# Nanobody design against an HTH cro/C1-type protein

Let's begin with the aspartate that ends the target's chain, the tip of a short acidic tail. Our target is an HTH cro/C1-type domain-containing protein from Eubacteriales, and our binder is a nanobody.

The target sequence: MQKKEIIEITDYPIYYVDIMPVMEAKGISKNSLCRMTGIAYNALQRYCKSEIKRVDLDVISRICKALECDISEIIIKDED

The starting nanobody: QVQLVESGGALVQPGGSLRLSCAASGFTIGRVNMRWYRQAPGKEREWVAGMLRYNGETSYEDSVKGRFTISRDDARNTVYLQMNSLKPEDTAVYYCNVRRRIDYWGQGTQVTVSS

Predicted starting complex, target first:
């Protein structure tokens, strides 16, 4: 065959958002996090749900600052 | 495929103890945040205890602090909830939970605290 076959990436890492466990460990409620970050409660609730797939980097930055955590603690690489 | 199977729920007298188990498959315990929830009749499911990935830092809902202990056994890929000094208010179906892009739940195990 004269054409190269296009190689599809099939074993790429999966990333997901998981904020609640860090909040629970630090004893910080959703209401407190909203006050600290200026994020609206409904927006924060969306970030805490499993179905979130798109994030605003400014929102993530504020959350990490408020929780005093690294981004890798709330945006998690699936190691399997 | 991710699966969680809870066990150890039973009928127990007030002041008694139980240890719940959550056997996990399809992922490595310790690489994900693990949580226990419970749901009493007519109530919403509520968080009880959690363990952070890697460092194993634990946290507890106020009403169970000092009575419940979350732990894990990496060799058995299993998370435990040791429940001591049980009260009638602890009566619920207990679920373990893990998030890996979506939330996974086990089928639950019934704990009943009654004379």

Every structure and every effect on binding here comes from computation, with nothing measured. Numbering runs sequentially along each chain, without an antibody scheme, and residues are the binder's unless I call them the target's.

At the outset, CDR1 meets the tail at target Asp80, CDR2 lies against the helix carrying target Pro21, Val22 and Ala25, and CDR3 runs beside target Tyr16 and Val17. This is our first working design.

Step 1. The binding prediction for Asn33Trp + Arg35His + Arg101Leu is a large loss. In the working design, Asn33 hydrogen-bonds to target Asp18, Arg35 pairs with target Glu24, and Arg101 rests on target Ile14. The variant cannot be placed reliably, so disruption of those polar contacts is only a plausible cause.

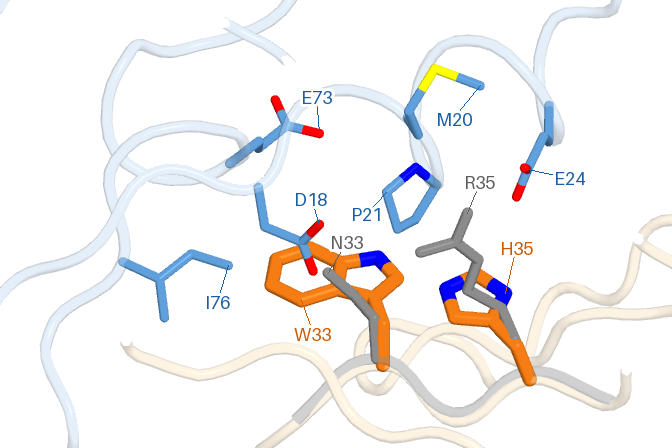
Asn33Trp + Arg35His overlaid on the earlier pose near target Asp18, Pro21 and Glu24, with old side chains gray, new ones orange and target residues blue. These views use one predicted model apiece and draw its polar contacts as dashes; only those that persist from model to model count as bonds in the text.

Step 2. Next is Arg31Leu, whose predicted binding is weaker than the working design's. Arg31 in CDR1 forms a salt bridge with target Asp80, while leucine finds no lasting partner. A hydrocarbon apparently offers this acidic tail little.

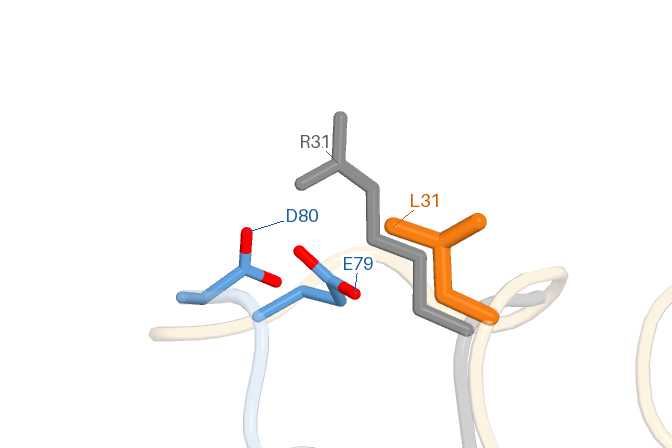
Arg31Leu beside target Glu79 and Asp80.

Step 3. Following Ser59Gly + Arg101Lys + Asp103Tyr, the nanobody is expected to bind less tightly. Glycine nearly loses touch with target Ala25, lysine stays on target Ile14, and tyrosine hydrogen-bonds to the backbone of target Cys48. Nearby, Arg99 gains a backbone bond but loses packing and its salt bridge to target Asp18, which may outweigh the additions.

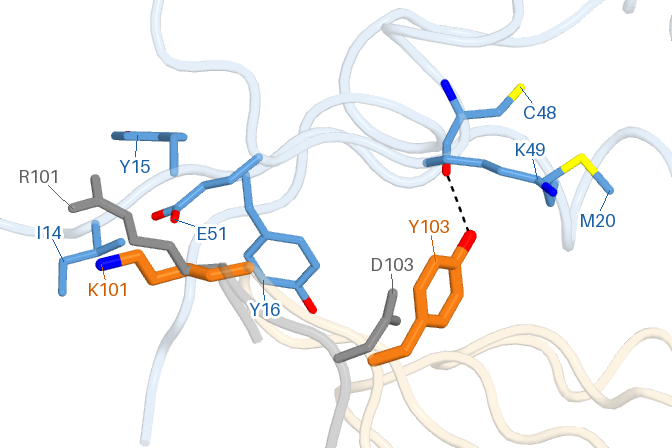
Arg101Lys + Asp103Tyr near target Ile14, Tyr16 and Cys48.

Step 4. The computed effect of Asn33Lys + Arg99Thr on affinity is severely detrimental. Both original residues engage target Asp18, and Arg99 in CDR3 also reaches the backbone of target Val17 and Cys48. Threonine lacks that reach, but with no trustworthy structure we cannot divide the blame.

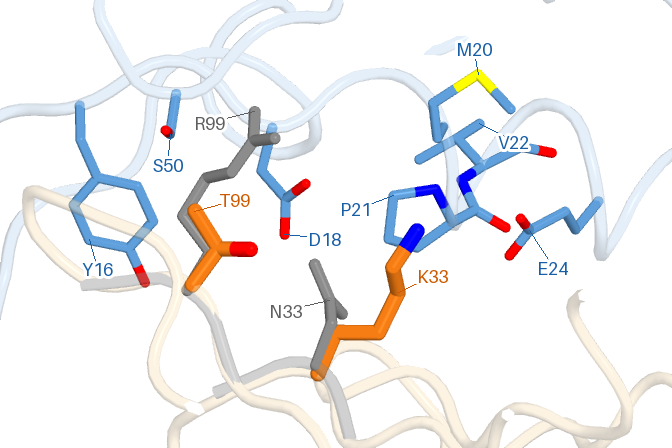
Asn33Lys + Arg99Thr overlaid on the earlier pose near target Tyr16, Asp18 and Pro21.

Step 5. Adding Val32Arg should make binding tighter. Valine in CDR1 only grazes target Tyr16. Arginine hydrogen-bonds to that tyrosine and the backbone of target Glu79, and forms salt bridges with target Asp78 and Asp80. A long, positive side chain seems well matched to this cluster of carboxylates, and we carry it forward.

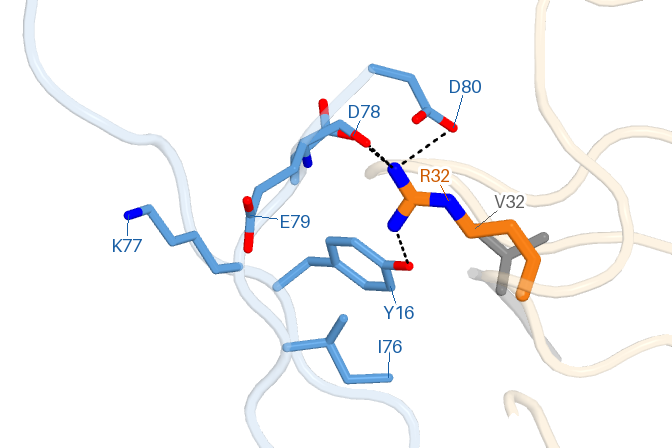
Val32Arg with target Tyr16, Asp78, Glu79 and Asp80.

Step 6. After Arg35Trp + Ile102Leu, we expect a large loss in affinity. Ile102 merely brushes target Ser50, whereas Arg35 makes a salt bridge to target Glu24 that tryptophan cannot. That makes position 35 the likelier culprit, though the variant yields no dependable structure.

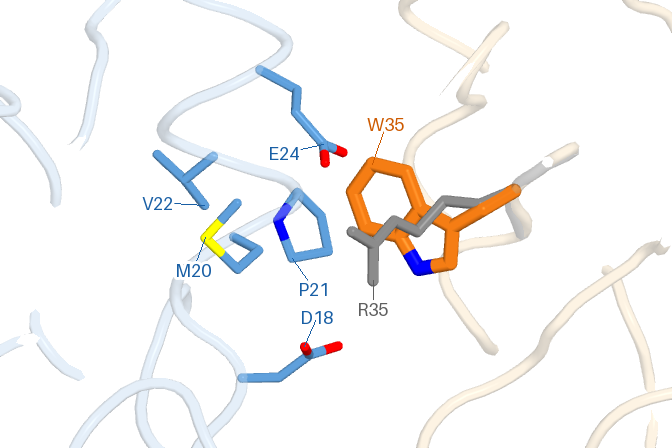
Arg35Trp overlaid on the earlier pose near target Pro21 and Glu24.

Step 7. For Arg32Tyr + Arg35Gly, the binding prediction is a loss. Tyrosine still hydrogen-bonds to and lies against target Asp78 and Asp80, but supplies no charge. Glycine abandons target Glu24, and Asn33 loses its bond to target Asp18. The new neutral contacts apparently fail to repay the missing salt bridges.

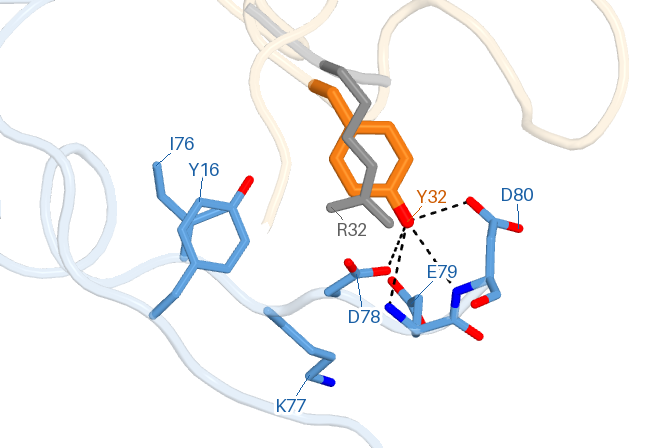
Arg32Tyr with target Asp78, Glu79 and Asp80.

Step 8. Now consider Arg35Trp + Arg99Trp + Arg100Thr, whose modelled binding is far weaker. These arginines face target Glu24, Asp18 and Asp78, respectively. No convincing complex emerges, and either the lost positive charge or the bulk of the tryptophans could be responsible.

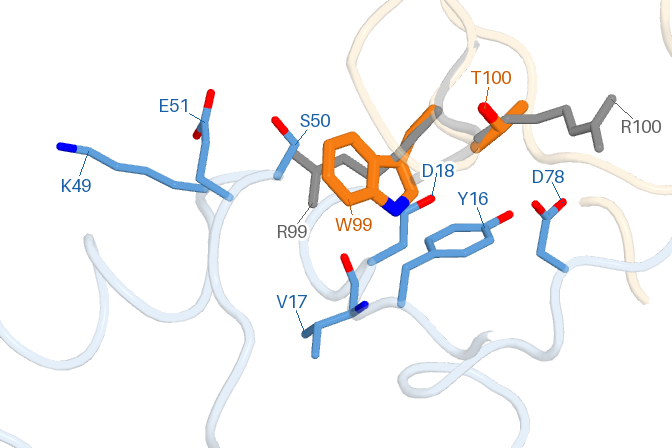
Arg99Trp + Arg100Thr overlaid on the earlier pose near target Tyr16, Asp18 and Asp78.

Step 9. Following Arg101Val + Asp103Glu, the nanobody is predicted to bind more tightly. In CDR3, position 101 shifts from target Ile14 to Glu51, while position 103 trades a glancing contact with target Ser50 for one with Lys49. Over in CDR1, Thr28 gains a hydrogen bond and packing at target Asp80. Yet Arg31 and Arg99 lose salt bridges, so the contacts don't fully explain the gain. Both mutations join the working design.

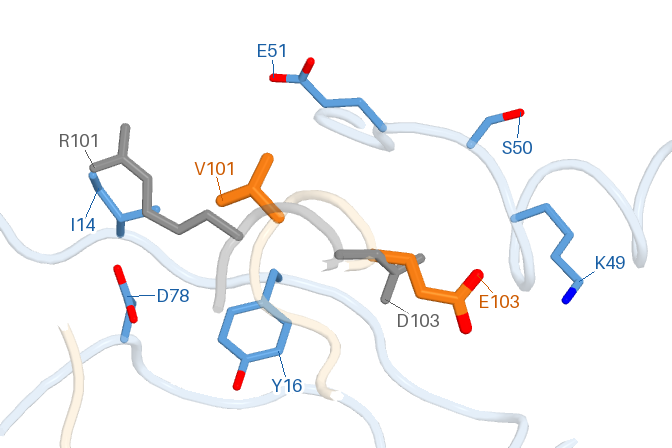
Arg101Val + Asp103Glu near target Ile14, Lys49, Ser50 and Glu51.

Step 10. From Thr28Ser, essentially no effect on affinity is expected. Serine drops the side-chain hydrogen bond to target Asp80 but keeps the backbone bond and packing, which may be what matters here. We keep threonine.

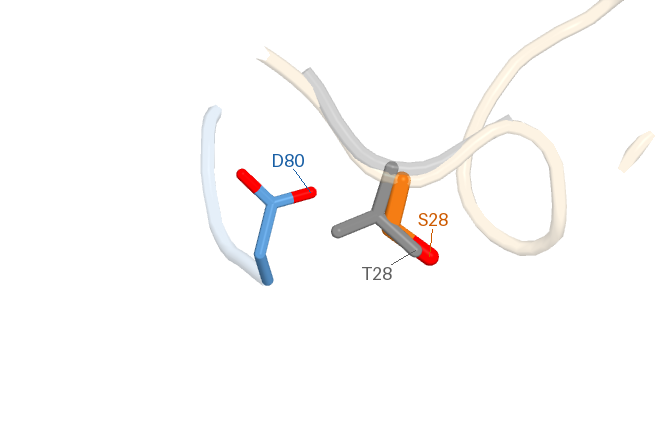
Thr28Ser beside target Asp80.

Step 11. Adding Arg31Ser + Arg32Asn + Tyr54Phe is predicted to weaken binding. By now Arg31 pairs with target Glu79, and Arg32 with target Asp78 and Asp80. Their short, neutral replacements reach only target Tyr16. Phenylalanine preserves tyrosine's packing against target Glu73, so letting go of the tail is the likely cost.

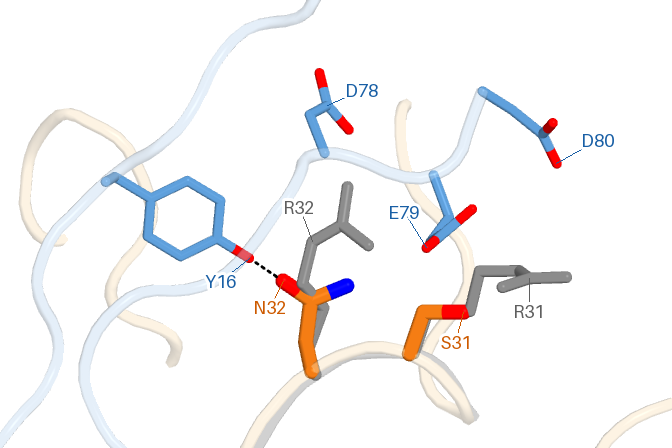
Arg31Ser + Arg32Asn with target Tyr16, Asp78, Glu79 and Asp80.

Step 12. After Asn33Lys + Tyr54Arg, computed affinity falls far below the working design's. Asn33 sits against target Asp18 and Pro21, and Tyr54 against target Glu73. The variant has no reliable placement, which suggests that a nearby acid is not reason enough to add positive charge.

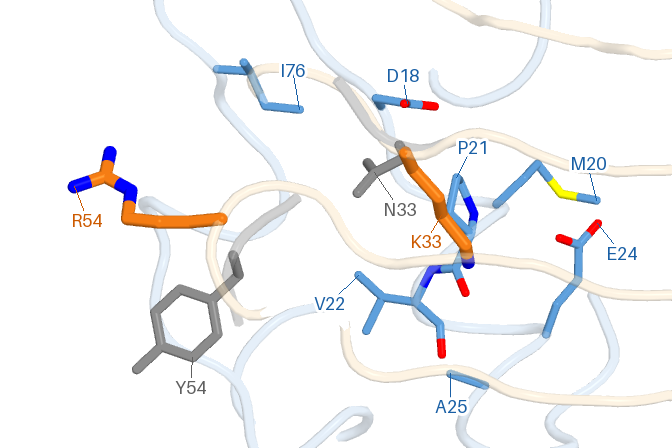
Asn33Lys + Tyr54Arg overlaid on the earlier pose near target Asp18, Pro21 and Ile76.

Step 13. The binding prediction for Arg53Tyr + Tyr54His + Arg99Lys is a gain. In CDR2, Tyr53 preserves arginine's contacts, bonding to the backbone of target Ser72 and lying against target Ile76, a nonpolar partner that may suit a ring. His54 adds a hydrogen bond to target Glu73. Lys99 retains target Val17 and Asp18 while giving up other backbone bonds. We carry all three forward, unable to credit any one alone.

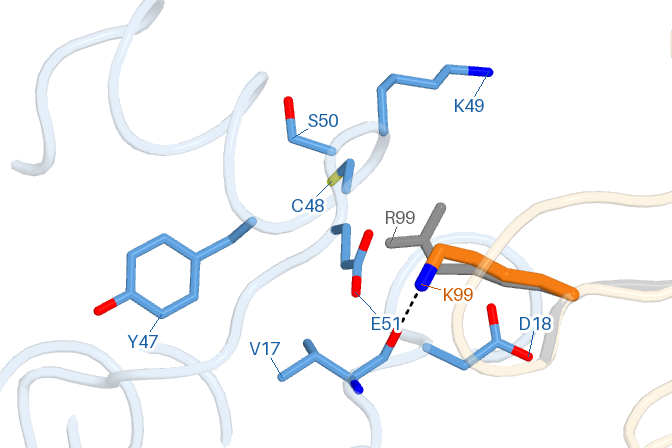
Arg99Lys near target Val17, Asp18, Cys48 and Ser50.

Step 14. The modelled effect of Asn33Arg on affinity is strongly detrimental. Locally, arginine looks attractive: it keeps target Pro21, forms a salt bridge with target Asp18, and reaches target Glu73 and Ile76. But Thr28 loses its hydrogen bonds to target Asp80, and Tyr53 its bond to target Ser72. Accommodating the longer side chain seems to unsettle the surrounding loops.

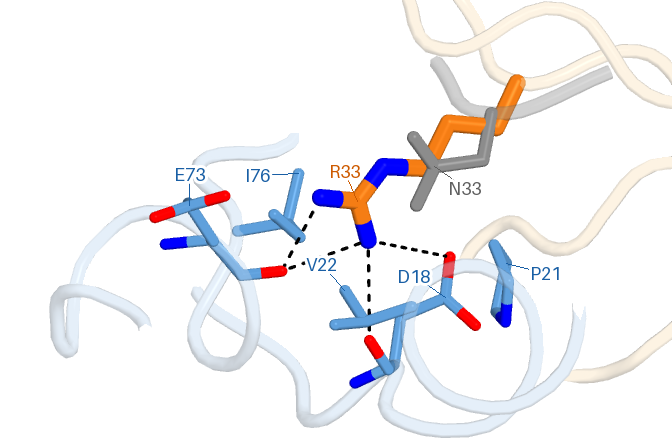
Asn33Arg with target Asp18, Pro21, Glu73 and Ile76.

Step 15. Adding Thr28Asn should leave predicted binding about the same. Like serine, asparagine keeps the backbone bond and packing at target Asp80 without the side-chain bond, again suggesting that the latter is dispensable. Threonine stays.

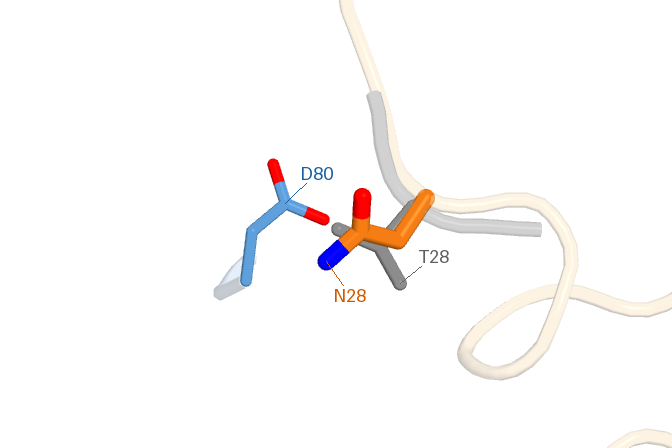
Thr28Asn beside target Asp80.

Step 16. After Gly26Arg + Leu52Met, we expect a loss in affinity. Gly26 skims target Asp80, and arginine there finds no stable contact. Leu52 covers target Pro21, Val22 and Ala25, but methionine misses the alanine, and neighbouring Tyr53 loses its bond to target Ser72. A poorer fit on the helix may outweigh a new salt bridge from Glu103 to target Lys49.

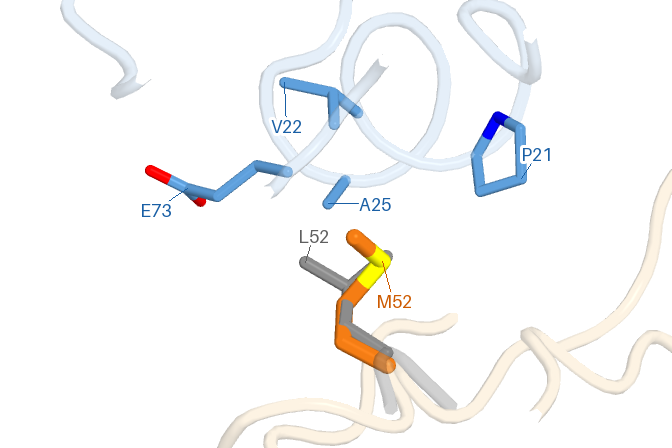
Leu52Met near target Pro21, Val22 and Ala25.

Step 17. For Leu52Ile + Arg100Ala, the binding prediction is a large loss. Isoleucine, branching nearer the backbone, also misses target Ala25. Ala100 still touches target Tyr16 but forfeits the salt bridge to target Asp78, and CDR1 sheds some tail contacts. Both mutations could contribute.

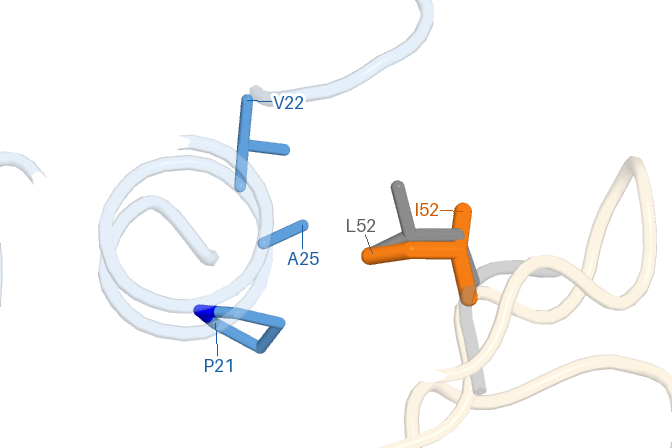
Leu52Ile near target Pro21, Val22 and Ala25.

Step 18. We turn to Asn33Leu + Arg100Tyr, whose computed binding is far weaker. Leucine is close to asparagine in size but cannot hydrogen-bond to target Asp18, and tyrosine cannot form arginine's salt bridge to target Asp78. This is chemical inference, since the variant's position is too uncertain to read.

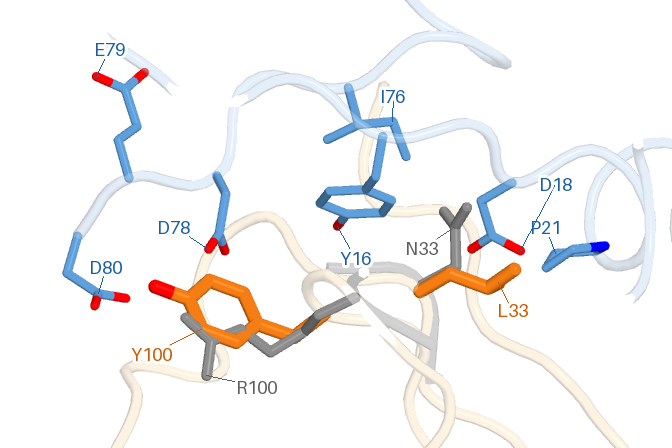
Asn33Leu + Arg100Tyr overlaid on the earlier pose near target Tyr16, Asp18, Pro21 and Asp78.

Step 19. Following Arg100Tyr alone, the nanobody is expected to bind less tightly. Tyrosine stays against target Tyr16 but replaces the salt bridge to target Asp78 with a hydrogen bond and packing, and CDR1 again loses tail contacts. Charge seems to matter here. The drop is milder than in step 18, suggesting that Asn33Leu does harm of its own.

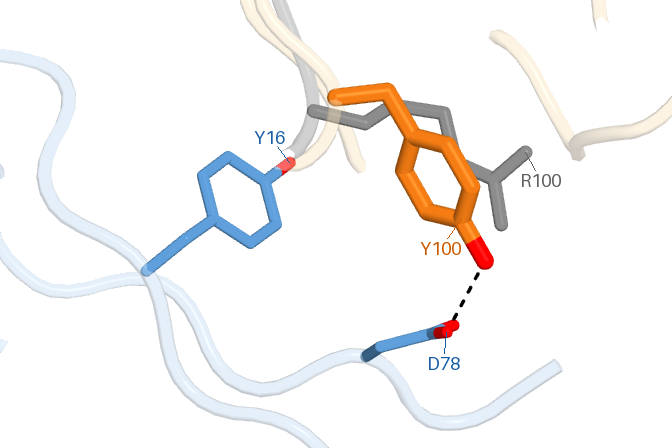
Arg100Tyr with target Tyr16 and Asp78.

The best design is therefore the one from step 13, carrying Val32Arg + Arg53Tyr + Tyr54His + Arg99Lys + Arg101Val + Asp103Glu. Its predicted binding is far better than the starting nanobody's, and its interface is modelled with confidence.

The final sequence: QVQLVESGGALVQPGGSLRLSCAASGFTIGRRNMRWYRQAPGKEREWVAGMLYHNGETSYEDSVKGRFTISRDDARNTVYLQMNSLKPEDTAVYYCNVKRVIEYWGQGTQVTVSS

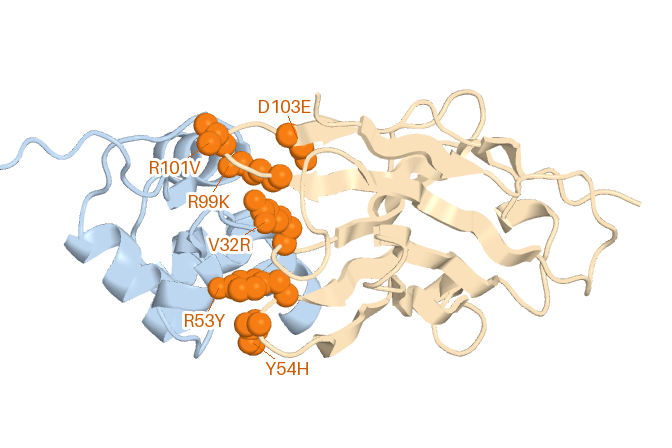
The whole final complex, with the target pale blue, the binder pale orange and side chains that differ from the start as orange spheres.

So what does this target want? The predictions favor positive charge at its acidic tail, with Arg31, Arg32 and Arg100 engaging target Asp78 through Asp80. Along the helix, they favor leucine's shape at position 52 and Arg35 opposite target Glu24, which framework Tyr37 and Trp47 also hold, although positions 35 and 52 are only tested alongside other mutations. Beside target Asp18 and Pro21, they favor small, polar Asn33: every variant replacing it fares far worse.

As a group, Tyr53 against target Ile76, His54 bonding to target Glu73 and Lys99 beside target Asp18 are preferred, as is Val101 together with Glu103. Position 28 tolerates other small polar residues. The predictions argue against neutralizing the arginines that face acids, crowding position 33, or adding charge simply because an acid is near.